Substitutions in a minibinder against a blue copper domain protein

The target was a blue (type 1) copper domain-containing protein from Chloroflexota.

Target sequence: MLSGVPWLTGCGGAAEPIVEMGDGVQFDPLTLTVKVGATVTWQNTSTGMVHTATGDPAAVVDPANVRLPAGAAPWDSGPIRGGGSWSYRFDLPGEYRYCCVPHELAGMVATIVVEP

Starting binder sequence: QRLSLEEAIEKLRPFKKKGSGIYDFLLKLVLNSDDKEKLRKGLENYLKYQPDMSEEEKEFYKRKFEEFLRENYQ

Modelled complex:
């Protein structure tokens, strides 16, 4: 690997932030911390499940499963098939609780922490 | 009352089908709630996101799960 070209240009940035969604009906990691302005990628690594990454209180059954920082717009990947991915840039710091709509009531919930 | 893990495994065994994720989903669902309306909604939401499942198969699972709910929850 050449001397960390992506790392050098973004000294405040981590490795490419990825959340996996697999056959285990769970986000991995359950909590991901990024800096404001980071783009997070959700990857569906399952063999045949459909997942979503949904931070929209209007799209969920239990309001405790989604929480956005004040002033943040809601977001929703829509369906992501196995092998697919979706990315979102977080421009507002705070704690984002979100879920997978098809698996919400089975407990598929996670958190993005966006640091200033 | 929520089913124990052992009870859920036993009582959901009829849903186990090779090549299908429905058993693993239902297992997590019933361990997460004992509210029949939430359980019913959970299956409904899961089935909406099954692009390769026919409407006939979806109705079969809905009926089978209603029987399960009747047998195990008040």
């Amino acid at each position: 690997m050449l001397s960390g070209v992506p790392w050098l240009t973004g000294c405040g940035g981590a490795a490419e932030p990825i959340v996996e969604m697999g056959d285990g009906v769970q986000f991995d990691p359950l909590t991901l911390t990024v800096k404001v302005g980071a783009t997070v990628t959700w990857q569906n690594t399952s063999t045949g499940m459909v997942h979503t990454a949904t931070g929209d209180p209007a799209a969920v059954v239990d309001p405790a499963n989604v929480r956005l920082p004040a002033g943040a717009a809601p977001w929703d990947s829509g369906p992501i098939r196995g092998g697919g991915s979706w990315s979102y840039r977080f421009d507002l710091p705070g704690e984002y609780r979100y879920c997978c709509v098809p698996h919400e009531l089975a407990g598929m919930v996670a958190t993005i922490v966006v640091e200033p | 009352q929520r089913l124990s893990l052992e009870e859920a495994i036993e009582k959901l065994r009829p849903f186990k089908k090779k090549g299908s994720g429905i058993y693993d989903f239902l297992l997590k669902l019933v361990l997460n709630s004992d509210d029949k309306e939430k359980l019913r909604k959970g299956l409904e939401n899961y089935l909406k996101y099954q692009p390769d499942m026919s409407e006939e198969e979806k109705e079969f699972y809905k009926r089978k799960f209603e029987e399960f709910l009747r047998e195990n929850y008040q």

All structures and binding outcomes described here were computed, and none was measured.

1. With leucine in place of the binder's Lys62, the mutant came out behind the starting design in the prediction. Neither side chain made steady contact with the target from this position in helix 4, so the interface contacts did not explain the setback. The starting sequence remained the working design.

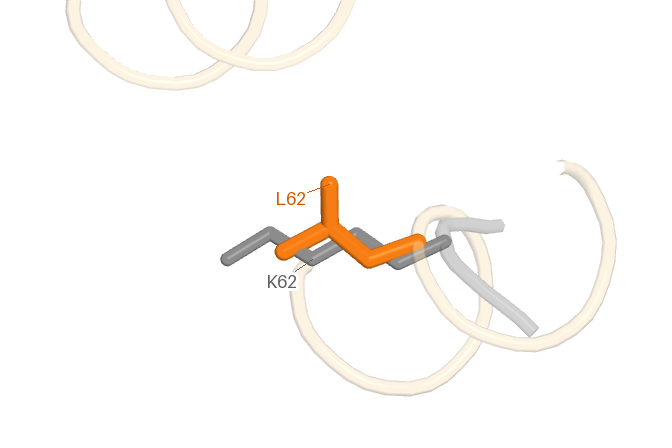
Leucine in place of Lys62, with the old side chain gray and the new one orange; target residues, blue in the close-ups, are too distant to appear here. Each close-up shows one of several predicted models, with close polar atoms joined by dashes; the discussion ignores those that don't recur across predictions.

2. Arginine in place of Lys28, together with phenylalanine in place of Tyr49, put the mutant behind in the prediction. In helix 2, arginine kept lysine's contact with target Val25 and also reached Gly24, hydrogen bonding to its backbone. In helix 3, Tyr49 had rested against target Val50, Thr52, Pro79, Val101 and Pro102, a largely nonpolar patch, and phenylalanine kept all but Thr52. Neither substitution could be singled out as the cause, and neither was retained.

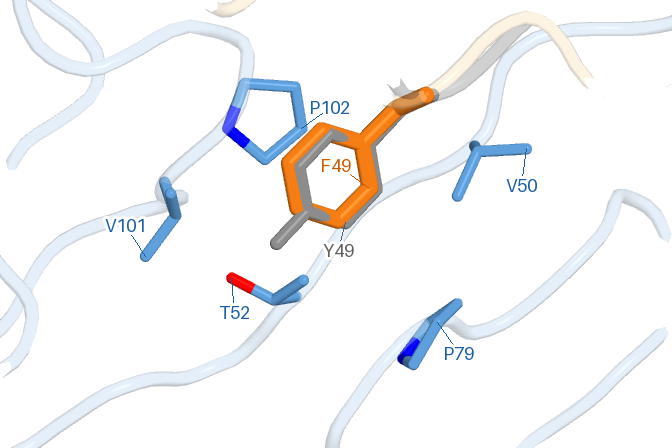
Phenylalanine in place of Tyr49, with target Val50, Thr52, Pro79, Val101 and Pro102.

3. A mutant with threonine in place of Lys28 came out far behind in the prediction. The shorter side chain lay against target Ala106 instead of Val25. One helical turn away, the binder's Asn32 lost both its hydrogen bond to the backbone of target Leu105 and its packing against Ala106. The branched threonine may have disturbed how this end of helix 2 sat on the target.

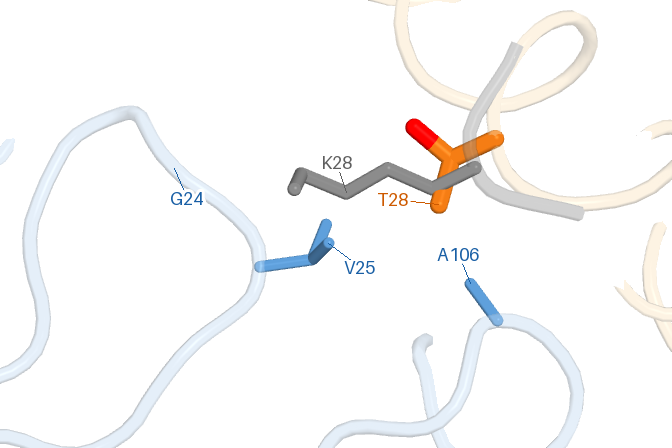
Threonine in place of Lys28, with target Gly24, Val25 and Ala106.

4. Asparagine in place of Leu29 and aspartate in place of Gly42 left the mutant far behind in the prediction, with no reliable binding pose. Leu29, in helix 2, had packed against target Leu105 and Ala106, while Gly42, in helix 3, had only grazed Pro102 and Leu105. Both substitutions put polar groups beside nonpolar surface, where shedding water was probably costly, but their separate effects were unknown.

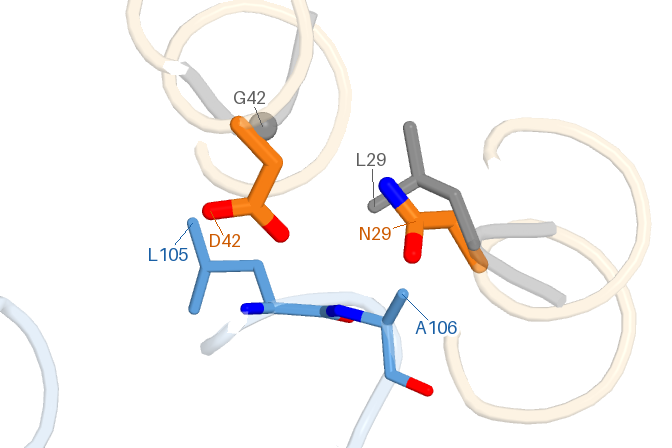
Asparagine in place of Leu29 and aspartate in place of Gly42, overlaid on the earlier design's pose, with target Leu105 and Ala106.

5. The mutant carrying glutamate in place of Lys28 and arginine in place of Tyr49 fell far behind in the prediction. It could not be placed on the target with confidence, so its contacts were unknown. One substitution reversed the charge beside target Val25, and the other replaced the aromatic ring on the valine and proline patch with a charged group. Either could have been responsible.

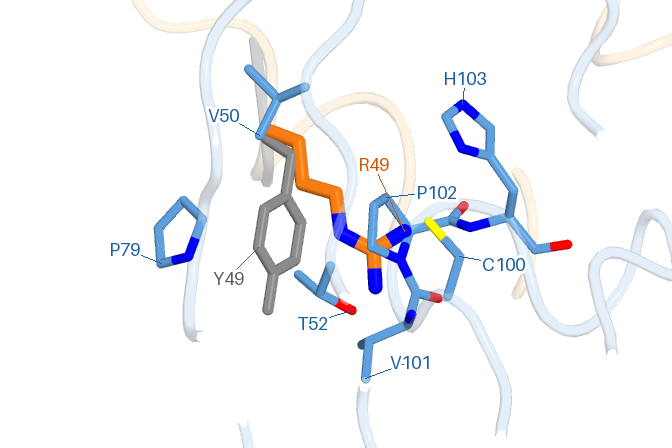
Arginine in place of Tyr49, overlaid on the earlier design's pose, with target Val50, Thr52, Pro79, Cys100, Val101, Pro102 and His103.

6. Pairing arginine in place of Lys28 with isoleucine in place of Tyr49 gave a mutant that came out far behind in the prediction. Arginine touched target Val25, as lysine had. Isoleucine still met Val50, Pro79 and Pro102 but lost Thr52 and Val101. Mutant 2, which differed only in having phenylalanine at position 49, had lost less ground, suggesting that a broad ring covered this patch better than a short, branched side chain.

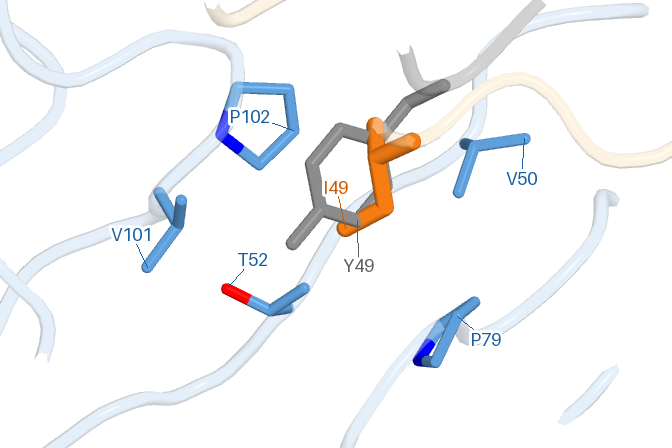
Isoleucine in place of Tyr49, with target Val50, Thr52, Pro79, Val101 and Pro102.

7. With isoleucine in place of Phe25 and leucine in place of Tyr49, the mutant finished far behind in the prediction and had no dependable pose. The binder's Phe25, in helix 2, had lain against target His103 and Ala106. Both replacements were hydrophobic, so nonpolar character alone appeared insufficient, although the loss could not be assigned to the removal of either ring.

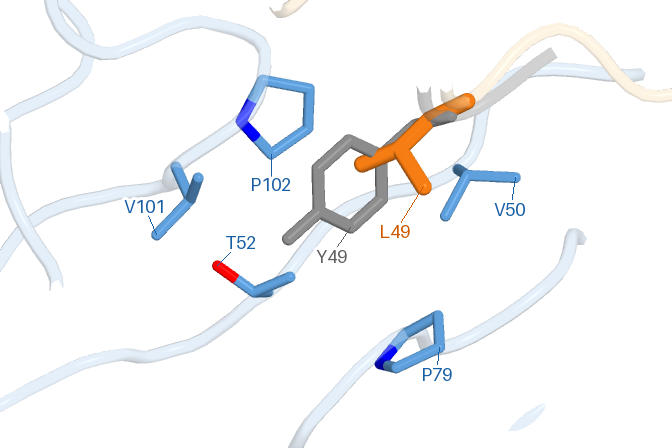
Leucine in place of Tyr49, with target Val50, Thr52, Pro79, Val101 and Pro102.

8. Serine in place of Asn32 sent the mutant far behind in the prediction. Like asparagine, serine formed a hydrogen bond to the backbone of target Leu105, but it no longer touched Ala106. That bond was evidently not enough by itself, and the position seemed to need a side chain long enough to engage Ala106.

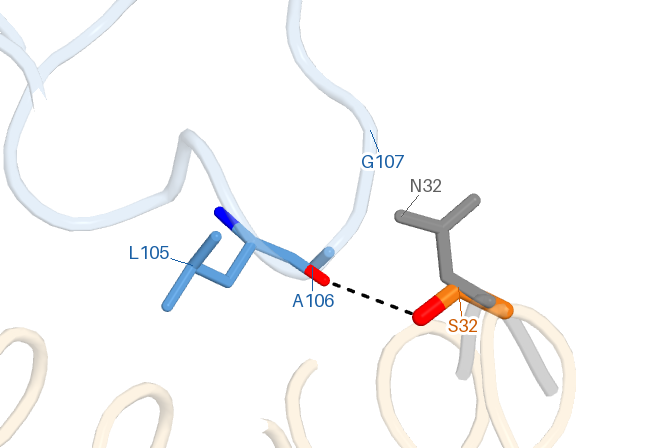
Serine in place of Asn32, with target Leu105, Ala106 and Gly107.

9. Phenylalanine in place of both Tyr46 and Tyr49 brought the mutant out ahead in the prediction. In helix 3, Phe46 kept the tyrosine's contact with target His103, and Phe49 covered Val50, Pro79, Val101 and Pro102, though it missed Thr52 in this structure. Removing the hydroxyls may have made the rings easier to bury, but neither substitution was tested alone. Both were carried forward into the new working design.

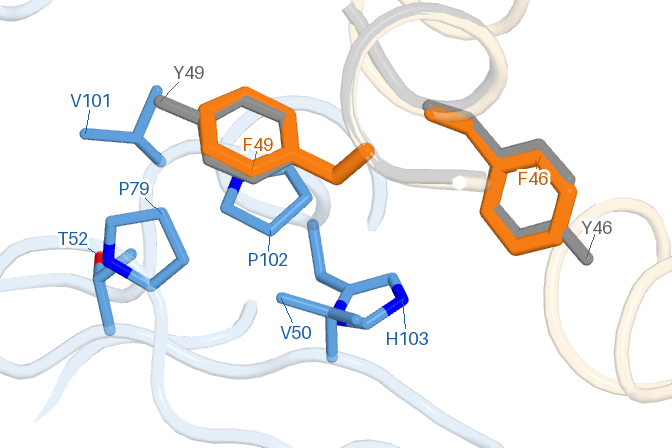
Phenylalanine in place of Tyr46 and Tyr49, with target Val50, Thr52, Pro79, Val101, Pro102 and His103.

10. A mutant with histidine in place of Asn32 came out about level with the working design in the prediction. Histidine gave up the hydrogen bond to target Leu105, kept the contact with Ala106 and extended to Gly107. Taken with the serine result, this suggested that contact with Ala106 mattered more than the bond to Leu105. Asn32 was kept.

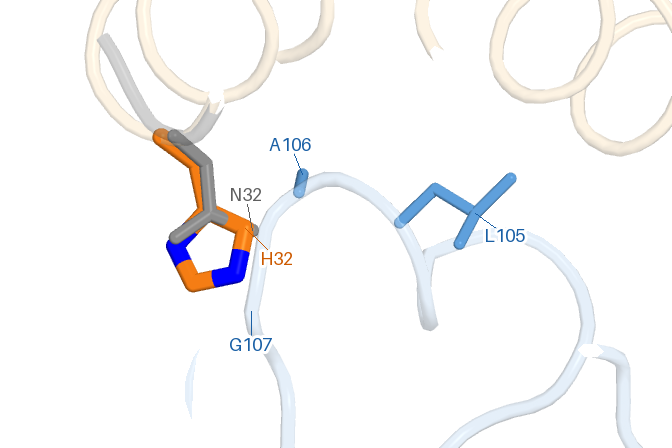
Histidine in place of Asn32, with target Leu105, Ala106 and Gly107.

11. With alanine in place of Leu29, the mutant came out ahead in the prediction. Alanine still touched target Leu105 but not Ala106, and its neighbors rearranged. The binder's Phe25 gained contact with Leu105, and Asn32 exchanged its packing against Ala106 for a hydrogen bond to that residue's backbone. Lys28 also reached Ala106, giving up Val25 and a hydrogen bond it had made to the target's Gly24 backbone in the working design. The smaller side chain probably let helix 2 settle more snugly against the target. Ala29 joined Phe46 and Phe49 in the working design.

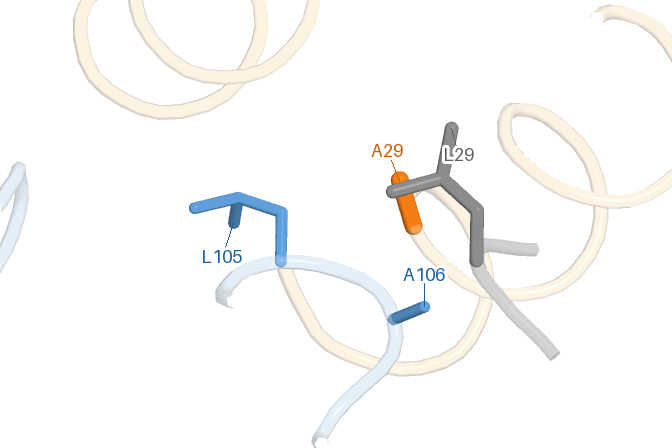
Alanine in place of Leu29, with target Leu105 and Ala106.

12. Aspartate in place of Asn45, combined with leucine in place of Phe49, dropped the mutant far behind in the prediction, and no credible pose emerged. In the working design, Asn45 of helix 3 lay against target Val101, and Phe49 spanned the whole adjoining patch, now including Thr52. The result was consistent with a need for a ring at position 49, although the new charge beside Val101 could also have contributed.

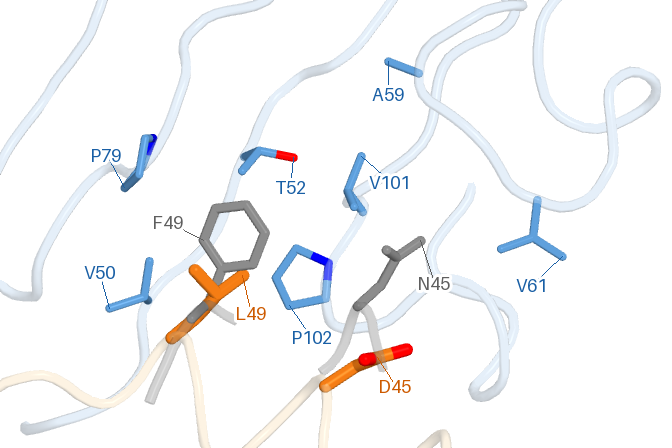
Leucine in place of Phe49 and aspartate in place of Asn45, with target Val50, Thr52, Ala59, Val61, Pro79, Val101 and Pro102.

13. The mutant with arginine in place of Lys41 and asparagine in place of Gln74 was roughly even with the working design in the prediction. From helix 3, arginine rested on target Val61 just as lysine had. Position 74, at the binder's C-terminus, had no lasting contact with the target in either form. Neither substitution was adopted.

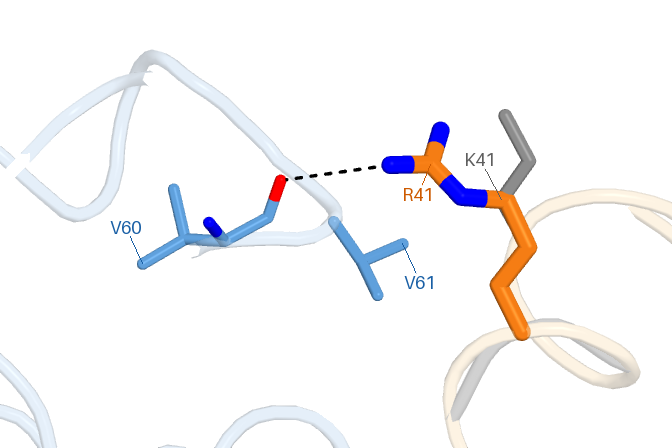
Arginine in place of Lys41, with target Val60 and Val61.

14. Arginine in place of Lys41, this time alone, also came out about level in the prediction. The contact with target Val61 was preserved, presumably because both side chains offer a long hydrocarbon stem to lie against a valine. Comparison with mutant 13 implied that the terminal substitution had mattered little.

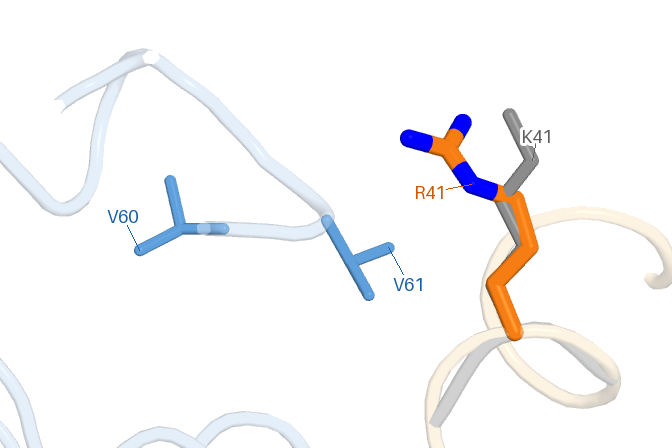
Arginine in place of Lys41 as a single substitution, with target Val60 and Val61.

15. With proline in place of Phe46, the mutant landed far behind in the prediction. Proline touched target Pro102 instead of His103, and contacts shifted across the interface. The binder's Asp24 met target Met49, and Lys28 formed hydrogen bonds to the backbone of target Gly24 and Val25. However, Asn32 lost its bond to Ala106, and the binder's Lys38 lost its packing on Val61 and its salt bridge with target Asp62. Besides removing an aromatic ring, proline probably distorted helix 3, since it lacks the backbone hydrogen needed for helical bonding.

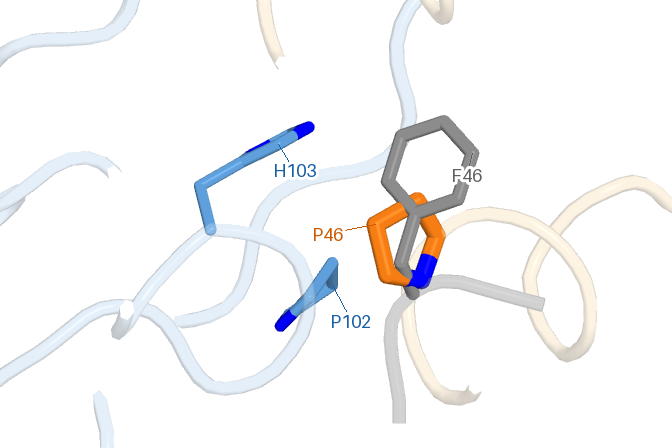
Proline in place of Phe46, with target Pro102 and His103.

16. Glutamate in place of the binder's Lys17 left the mutant neither clearly ahead nor behind in the prediction. This loop position made no steady contact with the target with either charge. The binder's Phe25 lost its contact with target His103, apparently at little cost. Lys17 was kept.

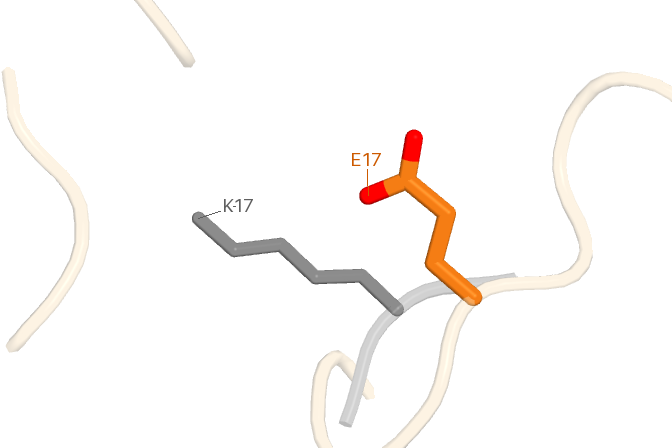
Glutamate in place of Lys17, with no target residue near enough to be drawn.

17. A mutant with lysine in place of Glu67 came out about even in the prediction. Neither residue engaged the target steadily from this position in helix 4, which probably explained why the charge reversal was tolerated. The working design was unchanged.

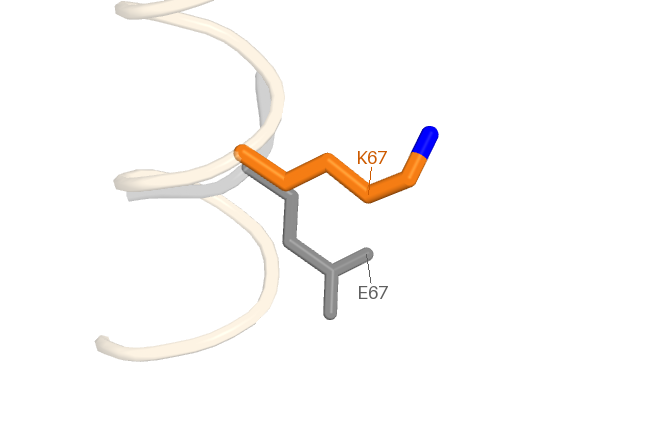
Lysine in place of Glu67, with no target residue within drawing range.

18. Arginine in place of Lys41, together with glutamate in place of Asp52, finished about level with the working design in the prediction. Arginine kept the contact with target Val61 and added a hydrogen bond to the backbone of Val60, without evident benefit. The binder's loop residue 52 made no steady target contact before or after. Neither substitution was retained.

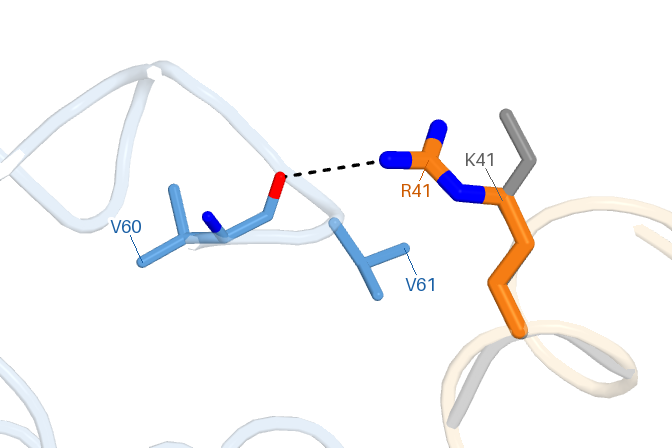
Arginine in place of Lys41, shown beside target Val60 and Val61.

The best design overall was mutant 11, with alanine in place of Leu29 and phenylalanine in place of Tyr46 and Tyr49. It came out far ahead of the starting design in the prediction, and its interface was modelled with confidence.

Final binder sequence: QRLSLEEAIEKLRPFKKKGSGIYDFLLKAVLNSDDKEKLRKGLENFLKFQPDMSEEEKEFYKRKFEEFLRENYQ

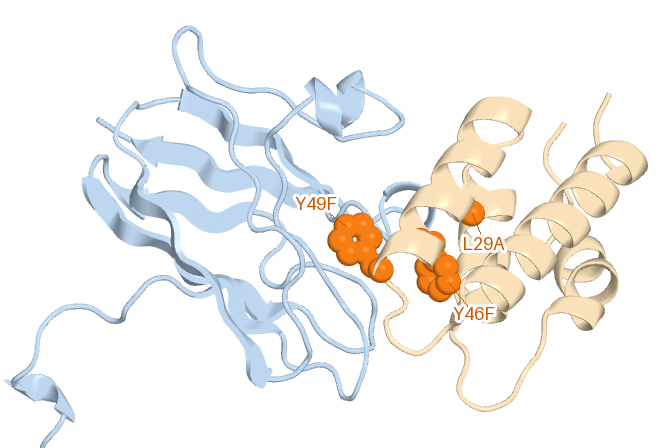
The whole final complex, with the target pale blue, the binder pale orange and the side chains that differ from the start as orange spheres.

The predictions favored a binder that covered the target's valine and proline patch with an aromatic ring and fitted closely around His103, Leu105 and Ala106. In helix 3, they favored phenylalanine at position 49, over Val50, Thr52, Pro79, Val101 and Pro102, paired with phenylalanine at position 46 against His103. In helix 2, the preferred arrangement had Phe25 against His103, Leu105 and Ala106, a small nonpolar residue at position 29 against Leu105, and the long Lys28 side chain beside Ala106. At position 32, asparagine bonded to the Leu105 and Ala106 backbone, and histidine had done about as well before Ala29 was introduced.

Around this core, lysine and arginine served about equally at position 41 against target Val61. The final model also placed the binder's Lys38 against Val61 and in a salt bridge with Asp62, Asn45 against Val101, and Pro51 against Val50 and Arg81, although none of those positions was varied alone.

The predictions argued against threonine at binder position 28, serine at 32, proline at 46 and, for reasons the contacts did not reveal, leucine at 62. They also disfavored every mutant with an aliphatic or charged residue at position 49 or a new acidic residue at 28, 42 or 45, although each of these carried a second substitution. A new hydrogen bond was not enough to put a mutant ahead, and the designs the predictions favored kept their aromatic rings on the target while shedding hydroxyl groups and excess bulk.